# Side-chain changes in a nanobody against the UDP-glucose target

The target is a protein designated UDP-glucose, possibly a single domain of it.

Target sequence: MAPVQVKKICCIGAGYVGGPTCAVIALKCPDIQVTIVDLNQARVDAWNSPDFALPIYEPGLVDVVKEARGRNLFFSTDVDKGIQEADLIFVSVNTPTKKSGVGAGLLLT

Starting nanobody, numbered sequentially along the chain: QVQLQESGGGLVQPGGSLRLSCAASGTIVSRNSMGWYRQAPGKERELVASILSSGTTNYAESVEGRFTISRDNVKNTLYLQMNSLKPEDTAMYYCRDFWHDSWGQGTQVTVSS

A model of the two together, with the target as the first chain:
């Protein structure tokens, strides 16, 4: 089987795991467009804030977002478009009803 | 070793157009993710446009609809077509190869009446 060339990644979930993890992927892999999707508009707005008032504190994260956002890293509430366009989908969601074992998952489209 | 050389800057009236060129050696423009940045006096350098190896393009909101990033495989050259120029577009413009973290030396664009 020939290797799959990944050009677009969609990360489902902009929370504590998905946000920082996929942002670092975008920083380190400038040839890959990374779109982080989340239905929570307030969270997406915070990731997109012009003053980098990110919804998550992690040392160095602001610098990652400053470098990659707009370049090849994007945050959106359009989950369907993100999935439709992706070559690779990471699932990293935190369900409100329980802490499941579902972390970042791989779905090759 | 990657070498990038910008050209095409100059003085232009508001509403005018310029096309910037970034000639590259030591890298293949058609296969690399690259971008244009600008730095106005007293401001931080900002991303203006990017083109990824896949051909996907992205633009800063302030220039979307007015600027177009493109590349020419034969000439190994990255372009920035700048239309409907405004005084706030005045800056030193730089091209950048994202993988090699390489920058050109810049070309000045001045939009003034």
């Amino acid at each position: 089987m020939a290797p799959v060339q990944v050009k677009k990644i969609c990360c489902i979930g902009a929370g504590y795991v998905g946000g920082p993890t996929c942002a670092v992927i975008a920083l380190k892999c400038p040839d890959i467009q990374v779109t982080i999707v989340d239905l929570n508009q307030a969270r997406v707005d915070a990731w997109n804030s012009p003053d980098f008032a990110l919804p998550i504190y992690e040392p160095g994260l602001v610098d990652v977002v400053k470098e990659a956002r707009g370049r090849n890293l994007f945050f959106s509430t359009d989950v369907d478009k993100g999935i439709q366009e992706a070559d690779l989908i990471f699932v990293s969601v935190n369900t409100p009803t329980k802490k499941s074992g579902v972390g970042a998952g791989l779905l090759l489209t | 070793q990657v070498q990038l050389q910008e050209s095409g800057g100059g003085l232009v009236q508001p509403g005018g157009s310029l096309r910037l060129s970034c000639a590259a050696s030591g890298t293949i423009v058609s296969r690399n993710s690259m971008g244009w940045y600008r730095q106005a006096p007293g401001k931080e350098r900002e991303l203006v446009a990017s083109i990824l190896s896949s051909g996907t393009t992205n633009y800063a909101e302030s220039v979307e609809g007015r600027f177009t990033i493109s590349r020419d495989n034969v000439k190994n050259t990255l372009y920035l077509q700048m239309n409907s120029l405004k005084p706030e577009d005045t800056a030193m413009y730089y091209c950048r190869d994202f993988w090699h973290d390489s920058w050109g030396q810049g070309t000045q664009v001045t939009v003034s009446s």

All structures and binding outcomes here are computed predictions, not laboratory measurements.

## 1. S53T

The mutation S53T, in the binder's CDR2 loop, is predicted to impair binding. The serine rests against target D31, whereas the threonine variant cannot be placed on the target with confidence. Threonine keeps the hydroxyl but adds a methyl branch next to the backbone, which may be awkward to accommodate here. The starting design remains the reference, the best design so far.

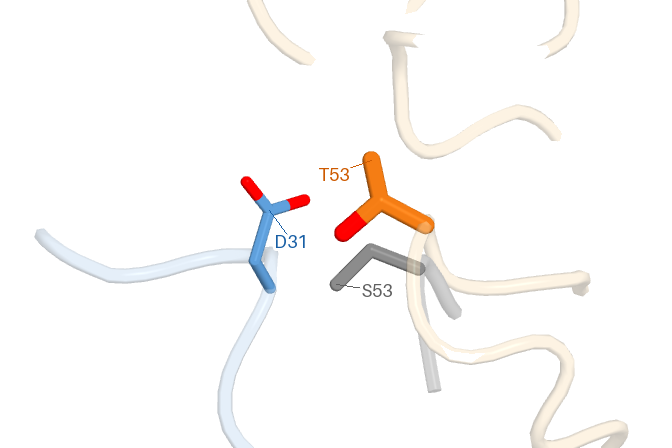
S53T beside target D31, with the old side chain in gray, the new one in orange and target residues in blue. Each close-up shows one of several predicted models, with close polar atoms joined by dashes; the discussion ignores those that don't recur across predictions.

## 2. N58S

Predicted binding is sharply reduced by N58S, and the mutation is dropped. In the reference, this CDR2 asparagine hydrogen-bonds to the backbone of target R71 and lies against target F74. With serine, no reliable binding mode emerges. The shorter side chain is still polar, but probably lacks the reach to serve as both a hydrogen-bond partner and a packing surface.

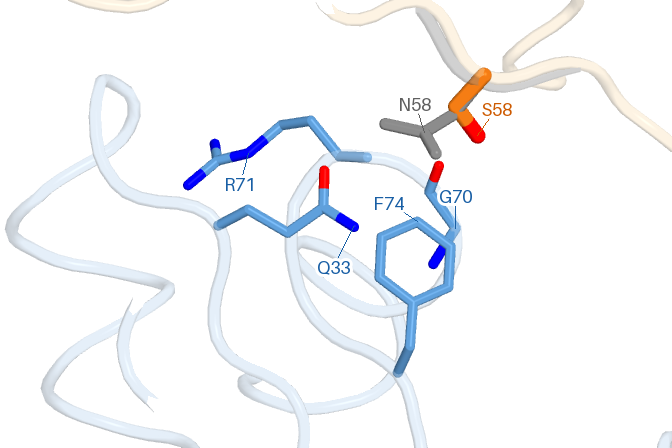
N58S overlaid on the reference pose, near target Q33, G70, R71 and F74.

## 3. R96Q

The calculation strongly disfavors R96Q in CDR3, so the arginine stays. Binder R96 forms a salt bridge with target E67, although it also sits near the like charge of target R71. Neutral glutamine would remove attraction and repulsion together, and it leaves the complex poorly defined. The salt bridge appears to be worth more than the repulsion costs.

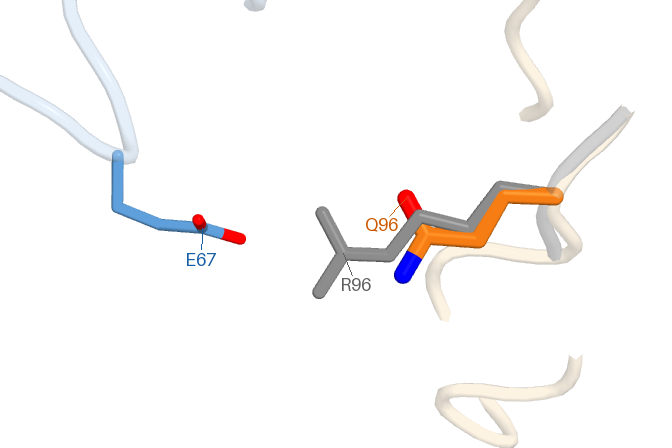
R96Q overlaid on the reference pose, beside target E67.

## 4. S53R

S53R is expected to help, and the variant becomes the reference. Like the serine before it, the arginine packs against target D31. No salt bridge is seen, so the contacts alone do not explain the gain. A positive charge near the aspartate may be favorable, and arginine, unlike threonine, has no branch close to the backbone.

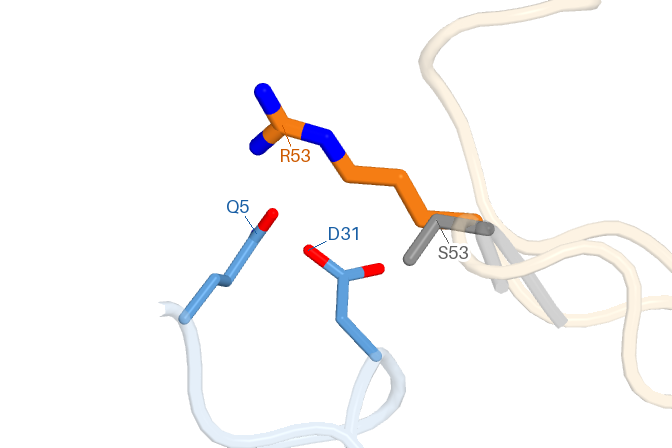
S53R with target Q5 and D31.

## 5. S33R and S50R

Together, S33R and S50R are predicted to be very harmful, and neither is kept. Binder S33, in CDR1, hydrogen-bonds to target D31 and to the backbone of target P30. Binder S50, in CDR2, nestles against target R71 and hydrogen-bonds to its backbone. The double mutant finds no convincing fit. Bonds from serine to a backbone require a close approach, which arginines could obstruct, but the damage cannot be assigned to either position.

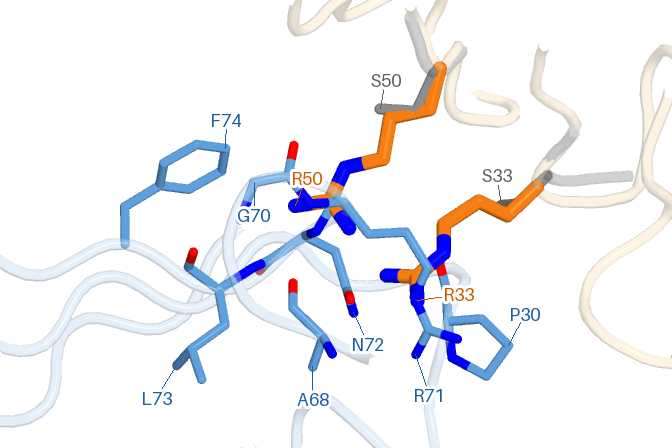
S33R and S50R overlaid on the reference pose, among target residues including P30, R71, N72 and F74.

## 6. F98V

F98V, in CDR3, is expected to hurt considerably and is set aside. The phenylalanine lies against target P30 and R71, and both proline rings and arginine side chains make good partners for an aromatic face. Valine is hydrophobic too, but short and branched. The uncertain placement of this variant suggests that the breadth of the ring matters.

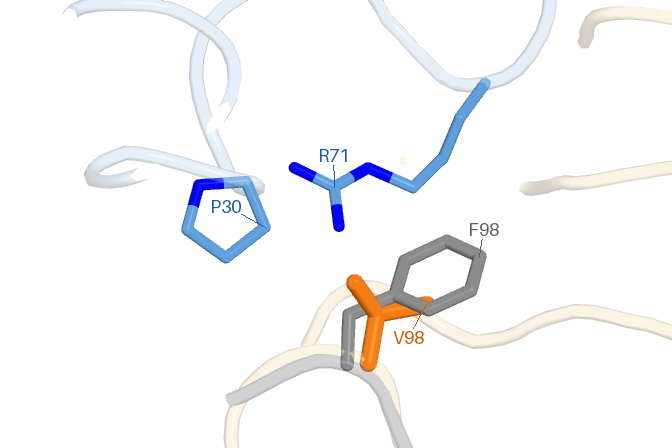
F98V overlaid on the reference pose, with target P30 and R71.

## 7. W99R

With W99R, predicted binding is essentially unchanged. In the reference, this CDR3 tryptophan leans on target P30, while the arginine forms a salt bridge with target D31 instead. Ring packing seems to be traded for a charge pair of similar value. The reference keeps its tryptophan.

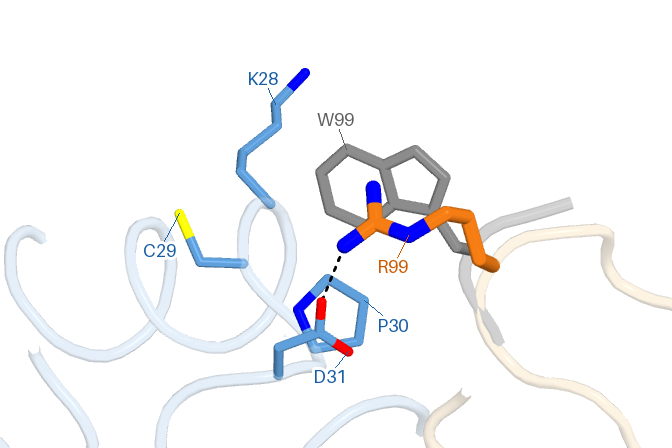
W99R with target K28, C29, P30 and D31.

## 8. S33D and S50K

The pair S33D and S50K is predicted to impair binding severely, and both serines are retained. Their hydrogen bonds to target P30, D31 and R71 give way to an interface that cannot be modelled reliably. In the reference arrangement, the new aspartate would face target D31 and the lysine would face target R71. Repulsion between like charges is plausible at either site, as is crowding.

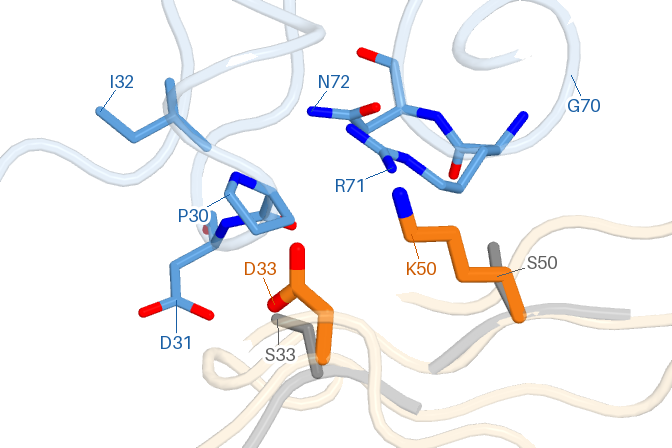
S33D and S50K overlaid on the reference pose, near target residues including P30, D31 and R71.

## 9. S33G and R53H

Combining S33G with R53H greatly reduces predicted binding, so the reference stands. Glycine lacks the hydroxyl that binder S33 offers to target P30 and D31, and it makes a loop more flexible. Histidine replaces the arginine beside target D31 with a shorter, mostly neutral ring. Either change, or both, could explain why this variant has no well-defined position on the target.

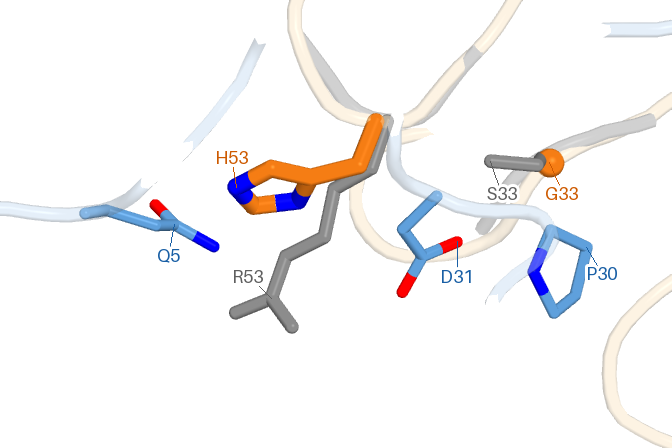
S33G and R53H overlaid on the reference pose, with target Q5, P30 and D31.

## 10. S54K

S54K, in CDR2, is disfavored by the calculation and is not carried forward. The serine touches target K7, and the lysine preserves that contact while adding a hydrogen bond to target Q5. An added bond need not mean a net gain. Placing a positive charge against target K7, and next to binder R53, may cost more than the bond returns.

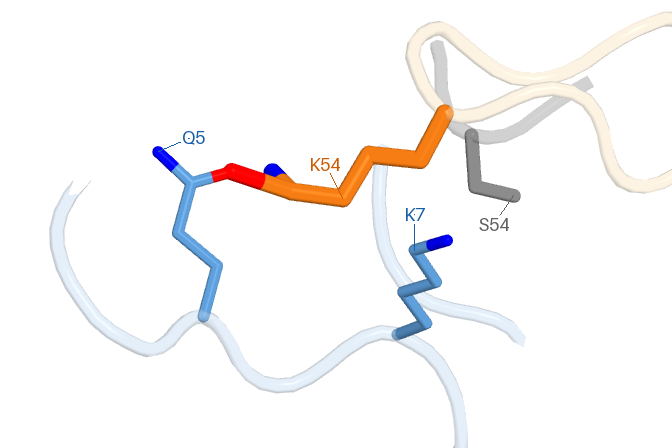
S54K with target Q5 and K7.

## 11. S50Q

On its own, S50Q is predicted to be highly harmful, and it is discarded. The serine sits against target R71, bonded to its backbone, but the glutamine variant yields no dependable pose. Glutamine is uncharged and can also form hydrogen bonds, so size is the likelier problem. That reading also fits the larger residues tried here in steps 5 and 8.

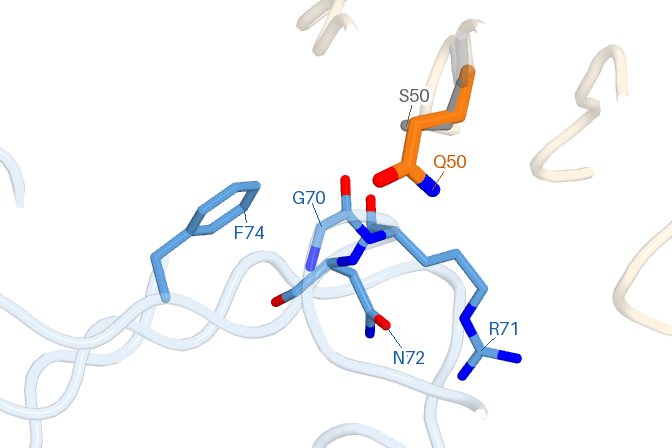
S50Q overlaid on the reference pose, with target G70, R71, N72 and F74.

## 12. S33N

A large loss of predicted binding follows S33N, leaving the reference as it is. Asparagine could in principle replace the serine's hydrogen bonds to target D31 and the P30 backbone, yet the docking becomes uncertain. The site seems to need the particular length and geometry of serine, which even a modestly larger polar group does not reproduce.

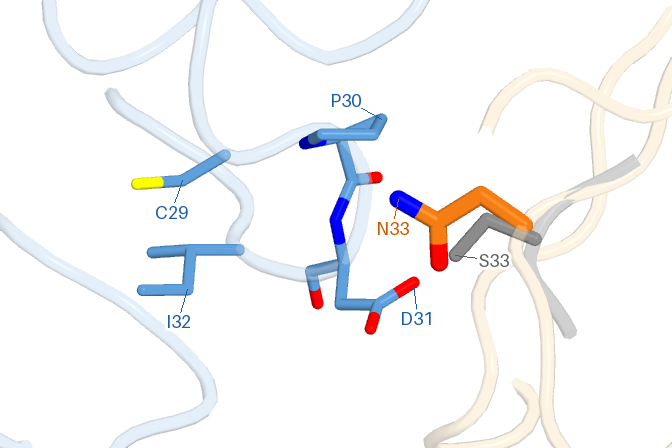
S33N overlaid on the reference pose, with target C29, P30, D31 and I32.

## 13. L52Q

L52Q is expected to hurt badly and is not adopted. This CDR2 leucine packs against target Q33 and N72, while the glutamine variant has no clear binding mode. Polar neighbors do not necessarily call for a polar partner. Leucine probably fits against their methylene groups and flat amides, whereas glutamine would have to shed bound water to occupy the same place.

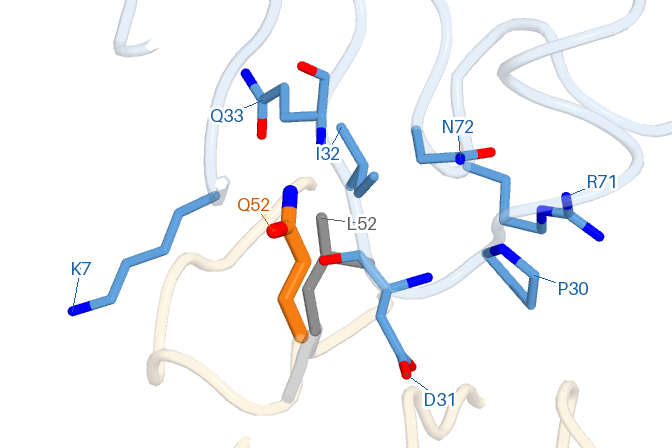
L52Q overlaid on the reference pose, among target residues including Q33 and N72.

## 14. L52V and F98L

The calculation heavily disfavors L52V with F98L, and both are dropped. Binder L52 normally meets target Q33 and N72, and binder F98 meets target P30 and R71. Both replacements are hydrophobic but smaller, and no trustworthy complex results. Shape appears to matter beyond hydrophobicity, although this step does not separate the two mutations.

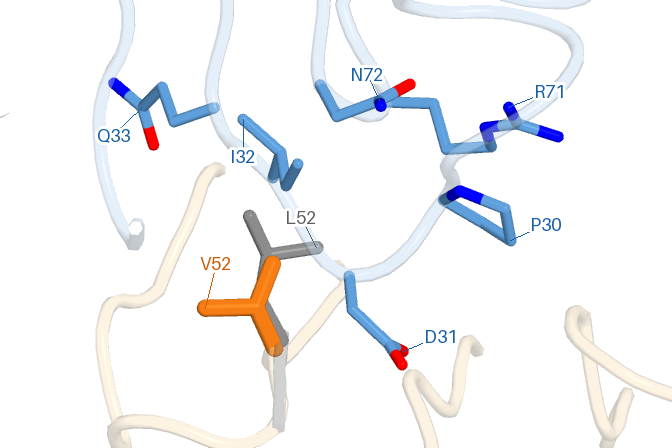
L52V overlaid on the reference pose, among target residues including Q33, R71 and N72.

## 15. D101I

D101I, in CDR3, is predicted to improve binding and joins S53R in the reference. Neither the aspartate nor the isoleucine makes a lasting contact with the target, so direct contacts offer no explanation. The effect may be indirect, through the conformation of the loop or the removal of a negative charge.

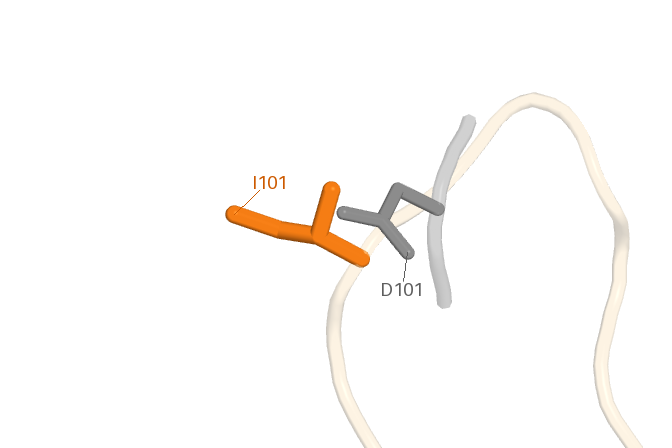
D101I, with no target residue near enough to be shown.

## 16. R96L

Predicted binding falls steeply with R96L, so the arginine is again retained. Leucine cannot make its salt bridge with target E67, and the variant's position on the target is unresolved. A polar and a nonpolar substitute have now fared alike, which points to a need for the arginine's charge, perhaps together with its reach.

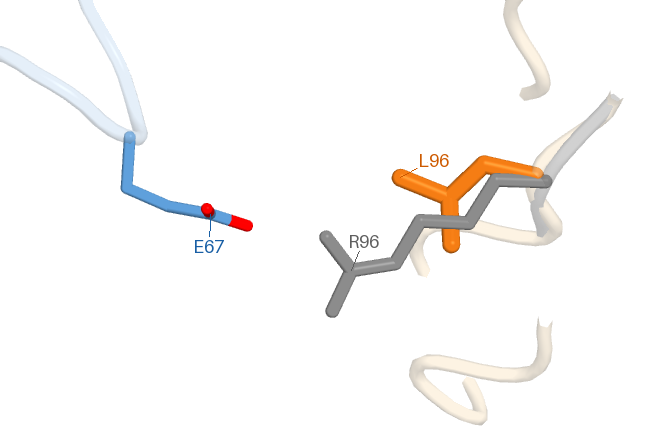
R96L overlaid on the reference pose, beside target E67.

## 17. T56L and W99R

T56L and W99R together are predicted to be helpful, and both enter the reference. In CDR2, binder T56 only grazes target K8 and Q33, whereas leucine packs against them. In the preceding reference, binder W99 lies against target P30 and D31 and hydrogen-bonds to the latter. Arginine keeps the P30 contact and forms a salt bridge with D31. Meanwhile, binder N58 loses its hydrogen bond to the target R71 backbone and is found bonded to target Q33.

W99R alone made little difference in step 7, which hints at a contribution from the leucine. However, that comparison preceded D101I, and T56L is never tested alone, so the gain belongs to the pair.

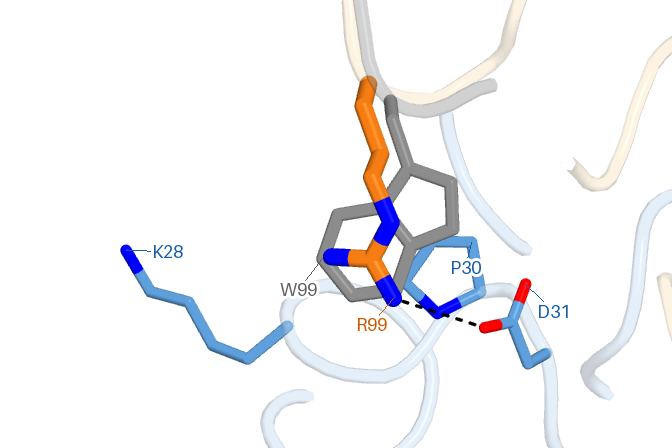
W99R with target K28, P30 and D31.

## The resulting design and the target's preferences

The best design carries S53R, T56L, W99R and D101I. Its predicted binding is much improved over the start, and its interface is modelled with confidence.

Final sequence: QVQLQESGGGLVQPGGSLRLSCAASGTIVSRNSMGWYRQAPGKERELVASILRSGLTNYAESVEGRFTISRDNVKNTLYLQMNSLKPEDTAMYYCRDFRHISWGQGTQVTVSS

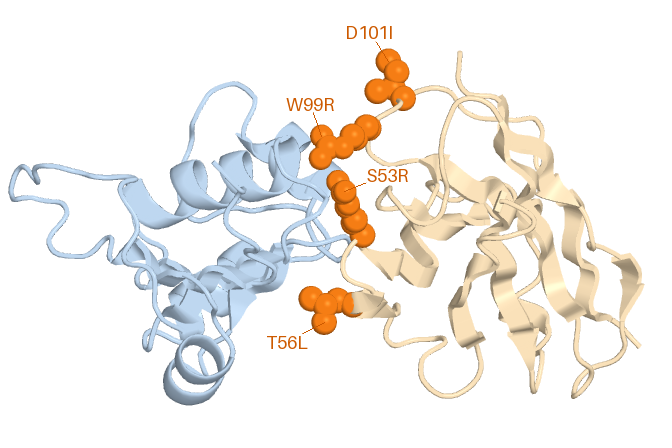
The whole final complex, with the target in pale blue, the binder in pale orange and side chains that differ from the start as orange spheres.

The predictions favor a binder that approaches the target backbone closely through serines at positions 33 and 50, which hydrogen-bond to target P30 and R71 respectively. Binder N58 adds a longer polar group that reaches target Q33 and F74. Packing comes from leucines and an aromatic ring: binder L52 against target Q33 and N72, L56 against K8 and Q33, and F98 against R71. Binder L47, a framework residue never varied, lies against target G70 and R71.

The calculation also favors arginines facing the target's acidic residues. Binder R96 pairs with target E67 and tolerates neither substitute tried. Binder R53 and R99 both meet target D31, although tryptophan serves about as well at position 99 when compared directly.

The predictions argue against enlarging binder S33 or S50, shortening N58 or F98, making L52 polar, neutralizing R96, putting threonine at position 53, or placing lysine at position 54 beside target K7. The modelled gains come from leaving the close-fitting core intact and adjusting the residues around it.